# Mutating a minibinder against a Synechococcus DUF3303 protein

The binder covered a largely helical surface of a DUF3303 domain-containing protein from an unclassified Synechococcus. Aromatic side chains, prolines and a valine made up the nonpolar part of this surface, alongside several basic residues and a loop with exposed backbone. Every structure and binding effect described here came from building and scoring computer models, and none was measured.

Target sequence, possibly one domain of the protein: MRFAIKWTWPADADAAYCKAHQEVLVGYIKNGCPSDKSDGFEVLERIHFPLKGGIQFVEAINAAKVYKYLDPWFRKWAVNVEVLTALSDEELVSYEESISP

Starting binder, 94 residues: HKFKNVTITMDVNTPEYDHTLTTPVKNATLEEVKEKVEGMVFILQQLYLPPELDEEVAKALEEAMKLNDPEEIDKLLKDVFKEYGVKFILEVEN

Backbone model:
């Protein structure tokens, strides 16, 4: 299953929070994104919106794997997260054809 | 001298987390391996460990960075992180 993960800094993030969170993100990326791939989970693409947040597209066997990936970021950094189910062009066509003969 | 393949793995098994962190490094000098170990430990501290452990972890890391043998680094950090529910694994292939 494919998901889009959209995240932002919490509304009450101050300059100290923003600096610290950016340092963790930079370190995570420079060290090869060490939790981006696990059993039944993979980050396909990540795009950062400077000073705001980011979006990630992931492939996962289920939503629980997506939640497991996000949990340390949420618990330690309180990032705002929105998880959306995502379809490819082929998946969208297949869905529409299955309900509209 | 360069190590052909190096993998740093940390299996986090705490009451809160069951996660595996892994990063491969290819054609790395000992100094580059040490930099990756430092980076992985930083991620562990910032995402998985309580801040009360920061001083003890920093001290262990400082001692590990004085070593010149990846097997000794592996053994030292394995012994330290075991106490916190983290299995540290440094694998080296020449």
């Amino acid at each position: 299953m494919r998901f889009a993960i959209k995240w932002t800094w919490p509304a009450d993030a101050d300059a100290a929070y923003c600096k610290a969170h950016q340092e963790v993100l930079v370190g995570y990326i420079k060290n090869g994104c060490p939790s981006d791939k696990s059993d039944g989970f993979e980050v396909l693409e990540r795009i950062h919106f400077p000073l705001k947040g980011g979006i990630q597209f992931v492939e996962a066997i289920n939503a629980a794997k997506v939640y497991k990936y996000l949990d340390p970021w949420f618990r330690k950094w309180a990032v705002n997260v929105e998880v959306l189910t995502a379809l490819s062009d082929e998946e969208l066509v297949s869905y529409e054809e299955s309900i509209s003969p | 001298h360069k190590f052909k393949n190096v993998t740093i793995t940390m299996d986090v098994n705490t009451p809160e987390y069951d996660h595996t962190l892994t990063t491969p490094v290819k054609n790395a000098t000992l100094e580059e391996v040490k930099e990756k170990v430092e980076g992985m430990v930083f991620i562990l501290q910032q995402l998985y460990l309580p801040p009360e452990l920061d001083e003890e972890v920093a001290k262990a890391l400082e001692e590990a960075m004085k070593l010149n043998d990846p097997e000794e680094i592996d053994k030292l950090l394995k012994d330290v992180f075991k106490e916190y529910g983290v299995k540290f694994i440094l694998e080296v292939e020449n």

The binder met the target mainly through its second strand and first helix. Each variant was compared with the parent, meaning the best design up to that point. Mutations were all in the binder and came in pairs, so neither partner's effect was isolated.

## Leu21→Phe + Leu47→His

Leu21→Phe + Leu47→His was predicted to be severely damaging. In the parent, strand residue Leu21 lay against target Pro34 and Ser35, and helix residue Leu47 against target Pro72 and Trp73. The variant could not be placed reliably. Phenylalanine may have crowded the target loop, and histidine may have been too polar for the proline and tryptophan rings.

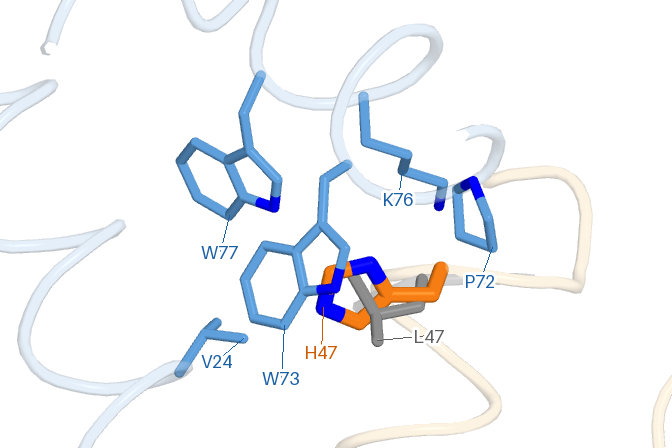
Leu47→His near target Pro72, Trp73 and Trp77, with the old side chain in gray, the new one in orange and target residues in blue. Dashes in these pictures mark polar contacts in a single prediction; the text counts only contacts that most of the models share.

## Thr22→Ile + Lys87→Glu

Thr22→Ile + Lys87→Glu was superior by the score and became the parent. Binder position 22 kept its main-chain hydrogen bond to the backbone of target Pro34, while position 87, on the third strand, had no consistent target contact before or after. Isoleucine suits a strand and might have steadied this one, but the contacts did not explain the gain.

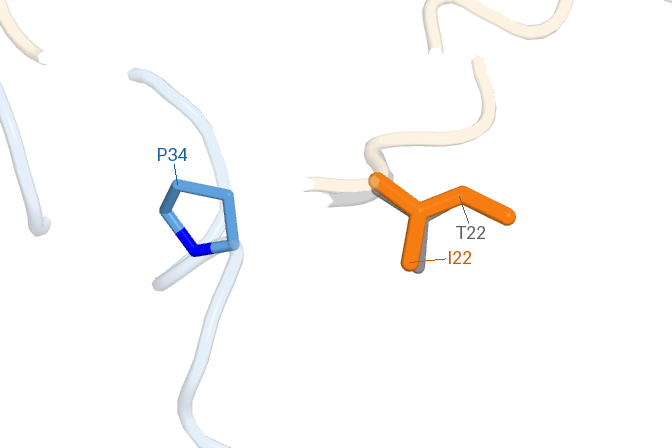
Thr22→Ile beside target Pro34.

## Tyr17→Leu + Leu47→Gln

The Tyr17→Leu + Leu47→Gln variant was less likely to bind, by the model. Binder Tyr17 had rested on target Asp71 and Pro72, whereas leucine only grazed Asp71 and Arg75. Gln47 left target Pro72, touched Val24 and Trp73, and hydrogen-bonded to Trp77. Binder Gln46 lost its own backbone bond to Trp77, and binder His19 picked up target Tyr69. The new contacts apparently did not repay the reduced cover over Pro72.

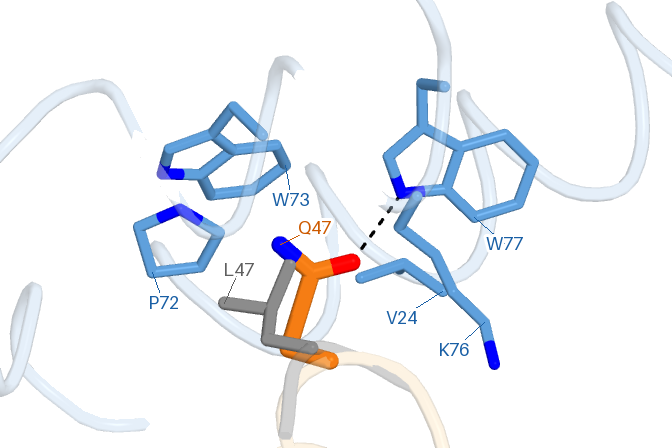
Leu47→Gln among target Val24, Pro72, Trp73 and Trp77.

## His19→Ile + Leu47→Arg

With His19→Ile + Leu47→Arg, the design was far inferior by the score, and its position on the target was uncertain. Binder His19 had hydrogen-bonded to the backbone of target Lys68 and leaned on Lys68 and Pro72. An isoleucine side chain cannot form that bond, and arginine probably brought an unwelcome charge to the nonpolar site of binder Leu47.

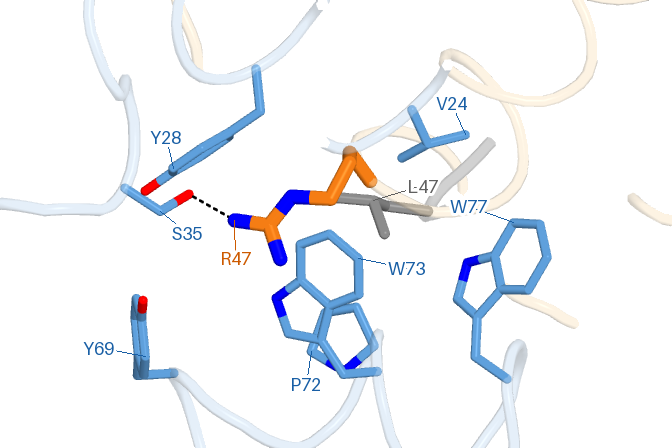
Leu47→Arg with target Tyr28, Tyr69, Pro72 and Trp73.

## Leu21→Val + Leu49→Phe

Leu21→Val + Leu49→Phe left the binder much less likely to bind, by the model, and gave no dependable complex. The shorter valine may have fallen short of target Pro34 and Ser35. Binder Leu49, in the loop after the first helix, had bonded to target Lys76 through its backbone, so any harm from phenylalanine was presumably a matter of bulk or loop shape.

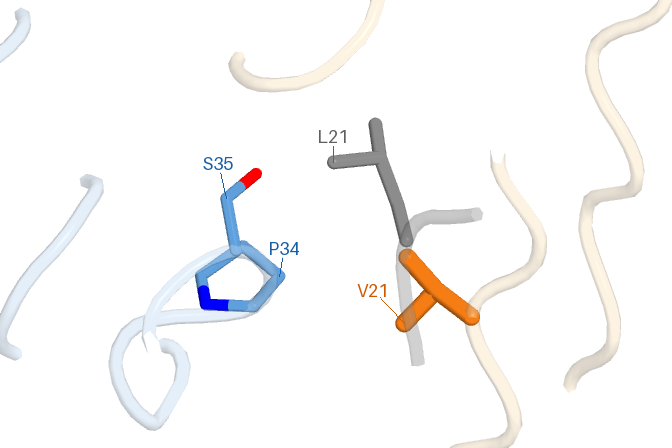
Leu21→Val next to target Pro34 and Ser35.

## Lys36→Ser + Phe42→Thr

Lys36→Ser + Phe42→Thr was inferior by the score, with no trustworthy binding geometry. On the binder's first helix, Lys36 had reached the backbone of target Lys30 with a hydrogen bond, and Phe42 had covered target Glu23 and Val24. Both replacements were much smaller and plausibly could not span those gaps.

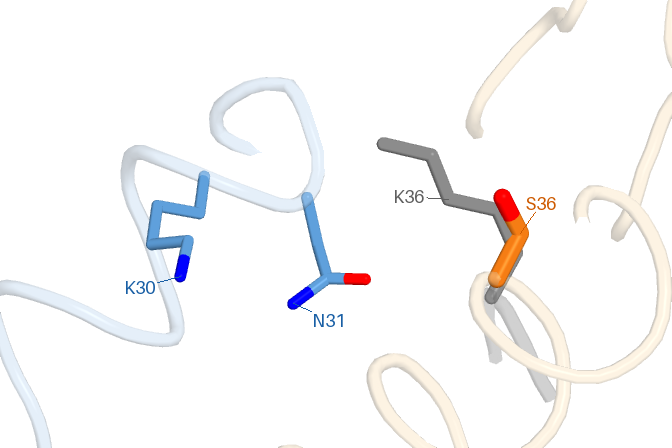
Lys36→Ser near target Lys30 and Asn31.

## Asp18→Glu + Ile22→Gln

The pair Asp18→Glu + Ile22→Gln was predicted to be damaging. Both strand positions kept their backbone hydrogen bonds, binder residue 18 to target Lys68 and residue 22 to target Pro34. The contacts therefore offered no reason for the decline.

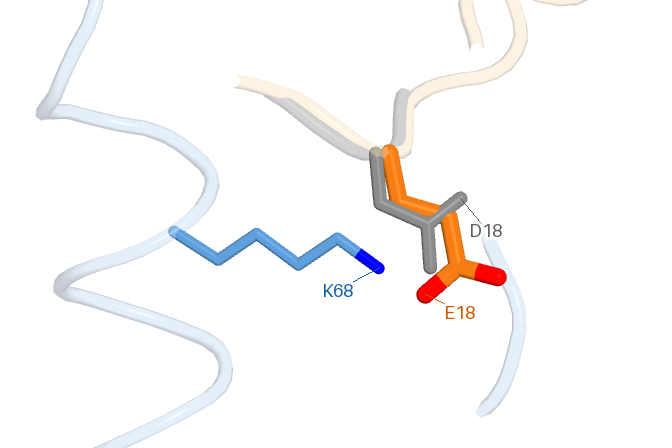
Asp18→Glu beside target Lys68.

## His19→Ser + Leu47→Ala

For His19→Ser + Leu47→Ala, the model made binding far less likely and settled on no clear arrangement. Serine may have been too short to reach the backbone of target Lys68. Alanine kept binder position 47 nonpolar, but would have removed most of the surface that met target Pro72 and Trp73.

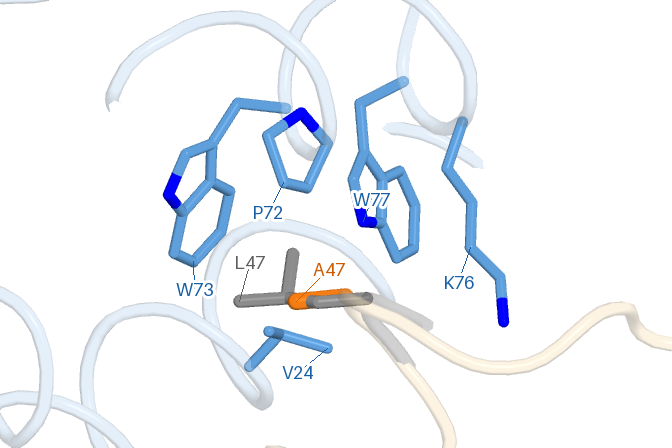
Leu47→Ala facing target Pro72 and Trp73.

## Thr23→Leu + Phe42→Leu

Thr23→Leu + Phe42→Leu proved greatly inferior by the score, and the complex was poorly defined. The hydroxyl of binder Thr23 had bonded to the backbone of target Asn31, which a leucine side chain cannot do. At binder position 42, leucine offered target Glu23 and Val24 less surface than the aromatic ring had.

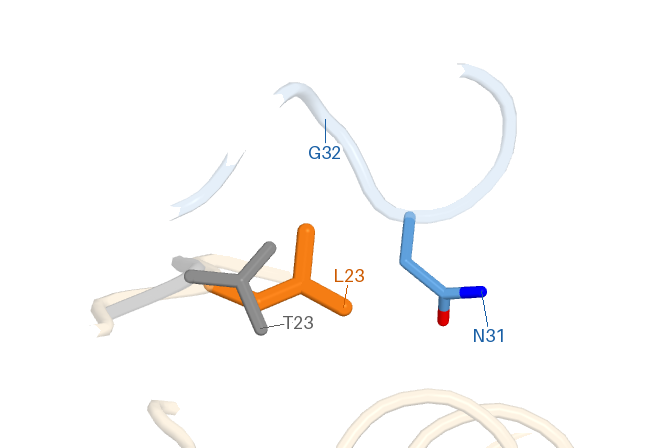
Thr23→Leu near target Asn31 and Gly32.

## Tyr48→Glu + Pro50→Trp

Together, Tyr48→Glu + Pro50→Trp were predicted to be highly damaging. Binder Tyr48 had lain on target Pro72, and binder Pro50 had only brushed target Lys76. No reliable pose emerged for the variant. Trading a ring for a carboxylate probably suited Pro72 poorly, and replacing a rigid proline with bulky tryptophan may have reshaped the binder loop.

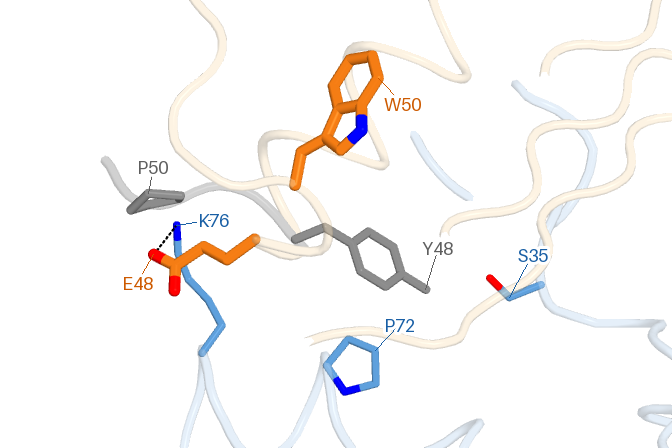
Tyr48→Glu + Pro50→Trp with target Ser35, Pro72 and Lys76.

## Leu47→Ile + Tyr48→Val

Leu47→Ile + Tyr48→Val was much less likely to bind, by the model, which could not position it with confidence. Both new residues were hydrophobic, but both branch at the beta carbon, a shape that helices accommodate less well. They may have disturbed the helix end that covered target Pro72 and Trp73.

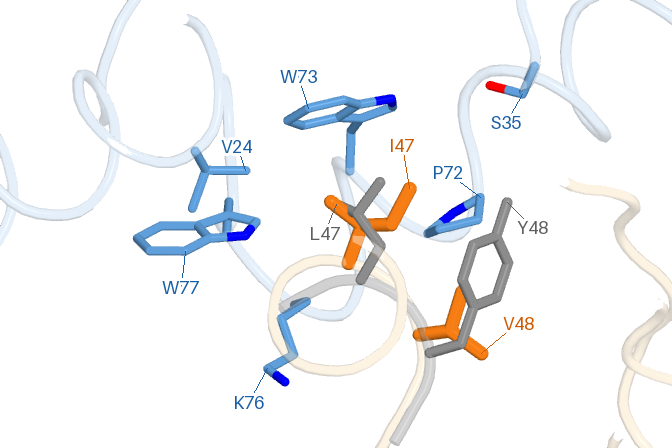
Leu47→Ile + Tyr48→Val near target Pro72, Trp73 and Trp77.

## His19→Asn + Ile43→Leu

His19→Asn + Ile43→Leu was predicted to be advantageous, and both mutations were carried forward. Binder Asn19 preserved the hydrogen bond to the backbone of target Lys68, though it gave up histidine's packing on Lys68 and Pro72. Leu43 met the same target residues as isoleucine: Gly27, Tyr28, Asn31 and Pro34.

Binder Leu47 now also reached target Val24, and binder Asp18 held target Lys68 by a salt bridge in place of a backbone bond. Leucine's greater ease in a helix may have helped the interface settle.

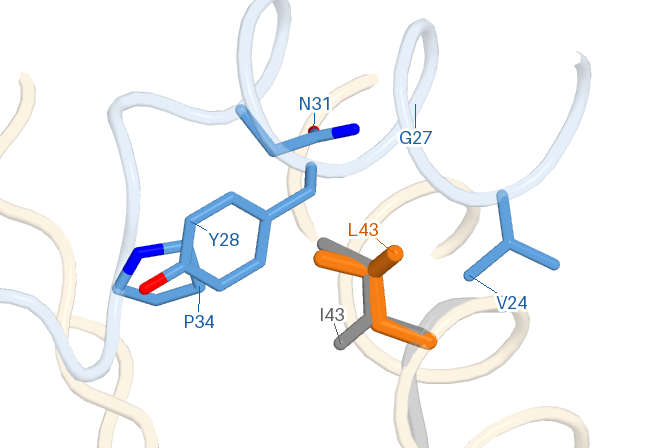
Ile43→Leu among target Gly27, Tyr28, Asn31 and Pro34.

## Lys36→Leu + Leu43→Gln

By the score, the next pair, Lys36→Leu + Leu43→Gln, was far inferior, and no convincing complex formed. Leucine at binder position 36 lacked the amine that had bonded to the backbone of target Lys30. Glutamine at 43 would have set a polar amide against target Gly27, Tyr28 and Pro34, probably a poor match.

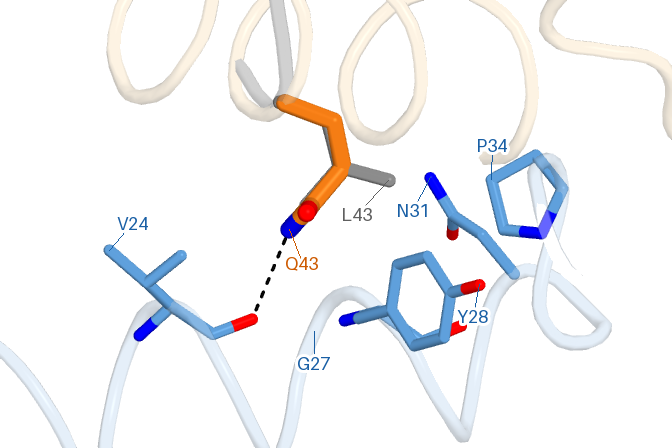
Leu43→Gln facing target Gly27, Tyr28, Asn31 and Pro34.

## Asp18→Glu + Gly39→Asn

Asp18→Glu + Gly39→Asn was predicted to be very damaging and left the pose unresolved. Glutamate retained the charge with which binder Asp18 had paired with target Lys68, but on a longer arm. Binder Gly39, in the helix, had just skimmed target Asn31, so an added side chain may have found no room.

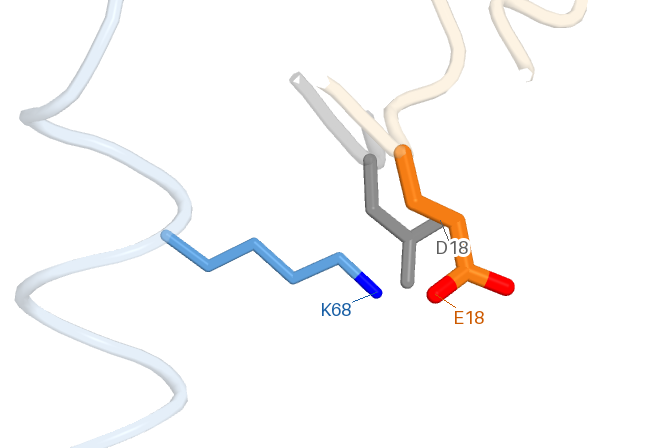
Asp18→Glu with target Lys68.

## Asp18→Gly + Leu47→Met

The model rated Asp18→Gly + Leu47→Met less likely to bind. Binder Gly18 made a backbone hydrogen bond to target Lys68, but the salt bridge was gone. Met47 stayed on target Pro72 and Trp73 while exchanging Val24 for Tyr28. Binder Leu21 gained target Ser35, and binder Tyr17 slipped off Pro72. The missing charge pair or a more flexible strand could have contributed.

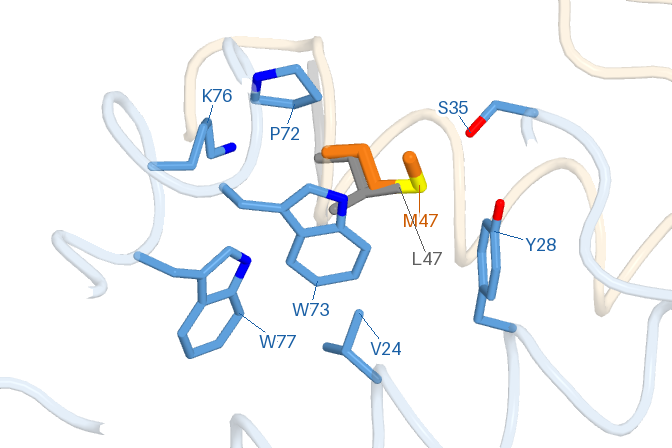
Leu47→Met among target Val24, Tyr28, Pro72 and Trp73.

## Gln46→Lys + Glu56→Pro

Gln46→Lys + Glu56→Pro was more likely to bind, by the model, and became the parent. Like glutamine, binder Lys46 lay against target Val24 and bonded to Trp77 through its backbone. Position 56, in the binder's second helix, had no lasting target contact in either form. With these contacts unchanged, the source of the gain remained unclear.

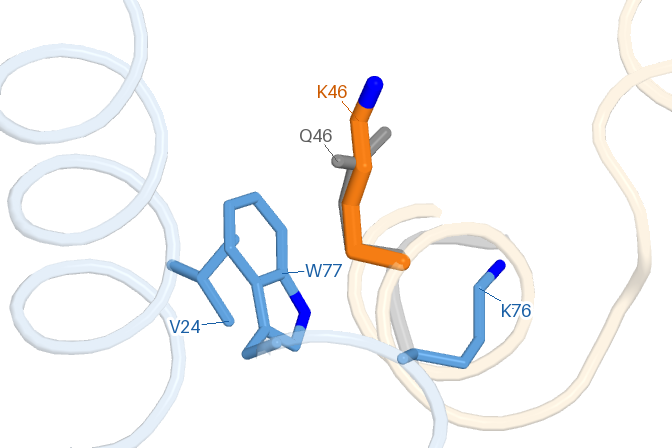
Gln46→Lys near target Val24, Lys76 and Trp77.

## Glu16→Asp + Leu47→Ile

Glu16→Asp + Leu47→Ile came out far inferior by the score. Binder loop residue 16 went from lightly touching target Asp71 and Arg75 to touching only Asp71. Ile47 still met target Val24, Pro72 and Trp73, and binder Tyr48 gained a hydrogen bond to target Ser35. Such modest changes did not account for the large drop, though both variants containing Ile47 fared very poorly, suggesting that leucine's shape mattered.

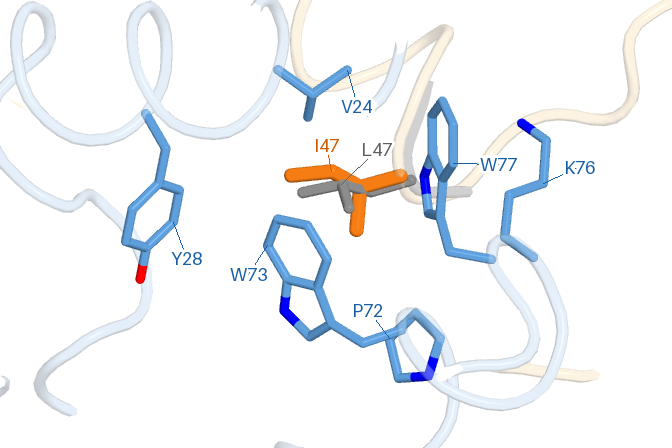
Leu47→Ile against target Val24, Pro72 and Trp73.

## Glu16→Lys + Asp18→Glu

The combination Glu16→Lys + Asp18→Glu was predicted to be damaging. Binder Lys16 stayed marginally in touch with target Asp71 but not Arg75, and binder Glu18 kept the salt bridge to target Lys68. Every variant with Glu18 fell behind its parent, which hinted that the shorter aspartate fitted better, although the contacts did not show why.

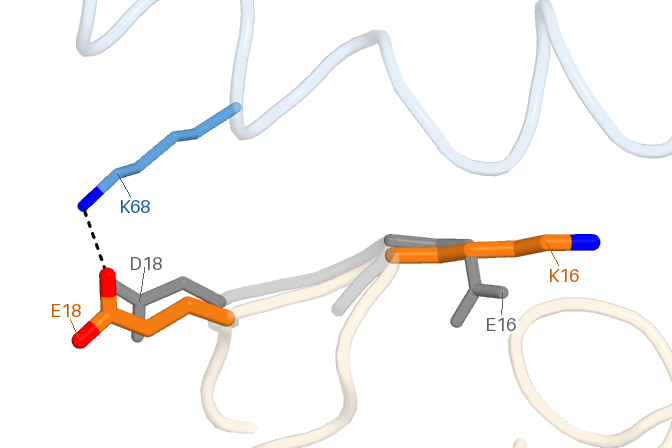
Asp18→Glu + Glu16→Lys with target Lys68.

## The resulting design

The best design carried His19→Asn + Thr22→Ile + Ile43→Leu + Gln46→Lys + Glu56→Pro + Lys87→Glu. It was far superior to the start by the score, and its interface was predicted with confidence.

Final binder: HKFKNVTITMDVNTPEYDNTLITPVKNATLEEVKEKVEGMVFLLQKLYLPPELDEPVAKALEEAMKLNDPEEIDKLLKDVFKEYGVEFILEVEN

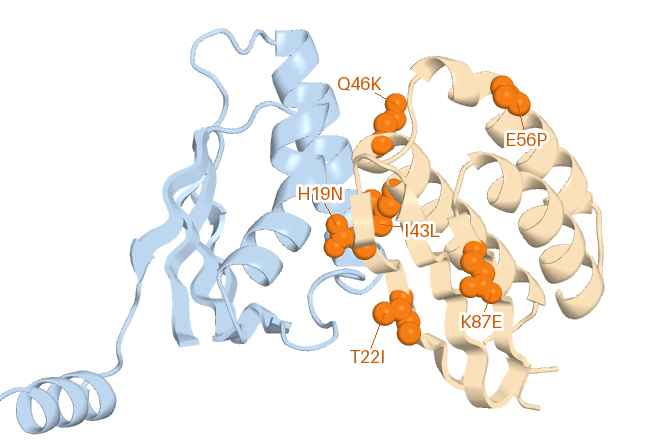
The final complex, with the target in pale blue, the binder in pale orange and side chains that differ from the start as orange spheres.

## What the predictions favored

The predictions favored a binder helix that laid nonpolar side chains across the target. Leu47 covered target Val24, Pro72 and Trp73, and every variant replacing it was inferior, whether with a polar, charged, small or other hydrophobic residue. Leu43 fitted target Gly27, Tyr28 and Pro34, with binder Leu21 and Met40 also on Pro34. Aromatic rings were favored at binder positions 17 and 48, over target Pro72, and at 42, over target Glu23 and Val24.

Around this core, the favored polar side chains were Asp18, paired with target Lys68, and Asn19, Thr23 and Lys36, bonded to the target backbone at Lys68, Asn31 and Lys30. Binder positions 22 and 46 bonded through their own backbones and accepted new side chains, isoleucine and lysine.

The models argued against polar groups in the nonpolar core, shrinking the aromatic residues, beta branching at 47 and 48, and removing side-chain hydrogen bonds to the target backbone. All of these preferences were inferred from paired mutations.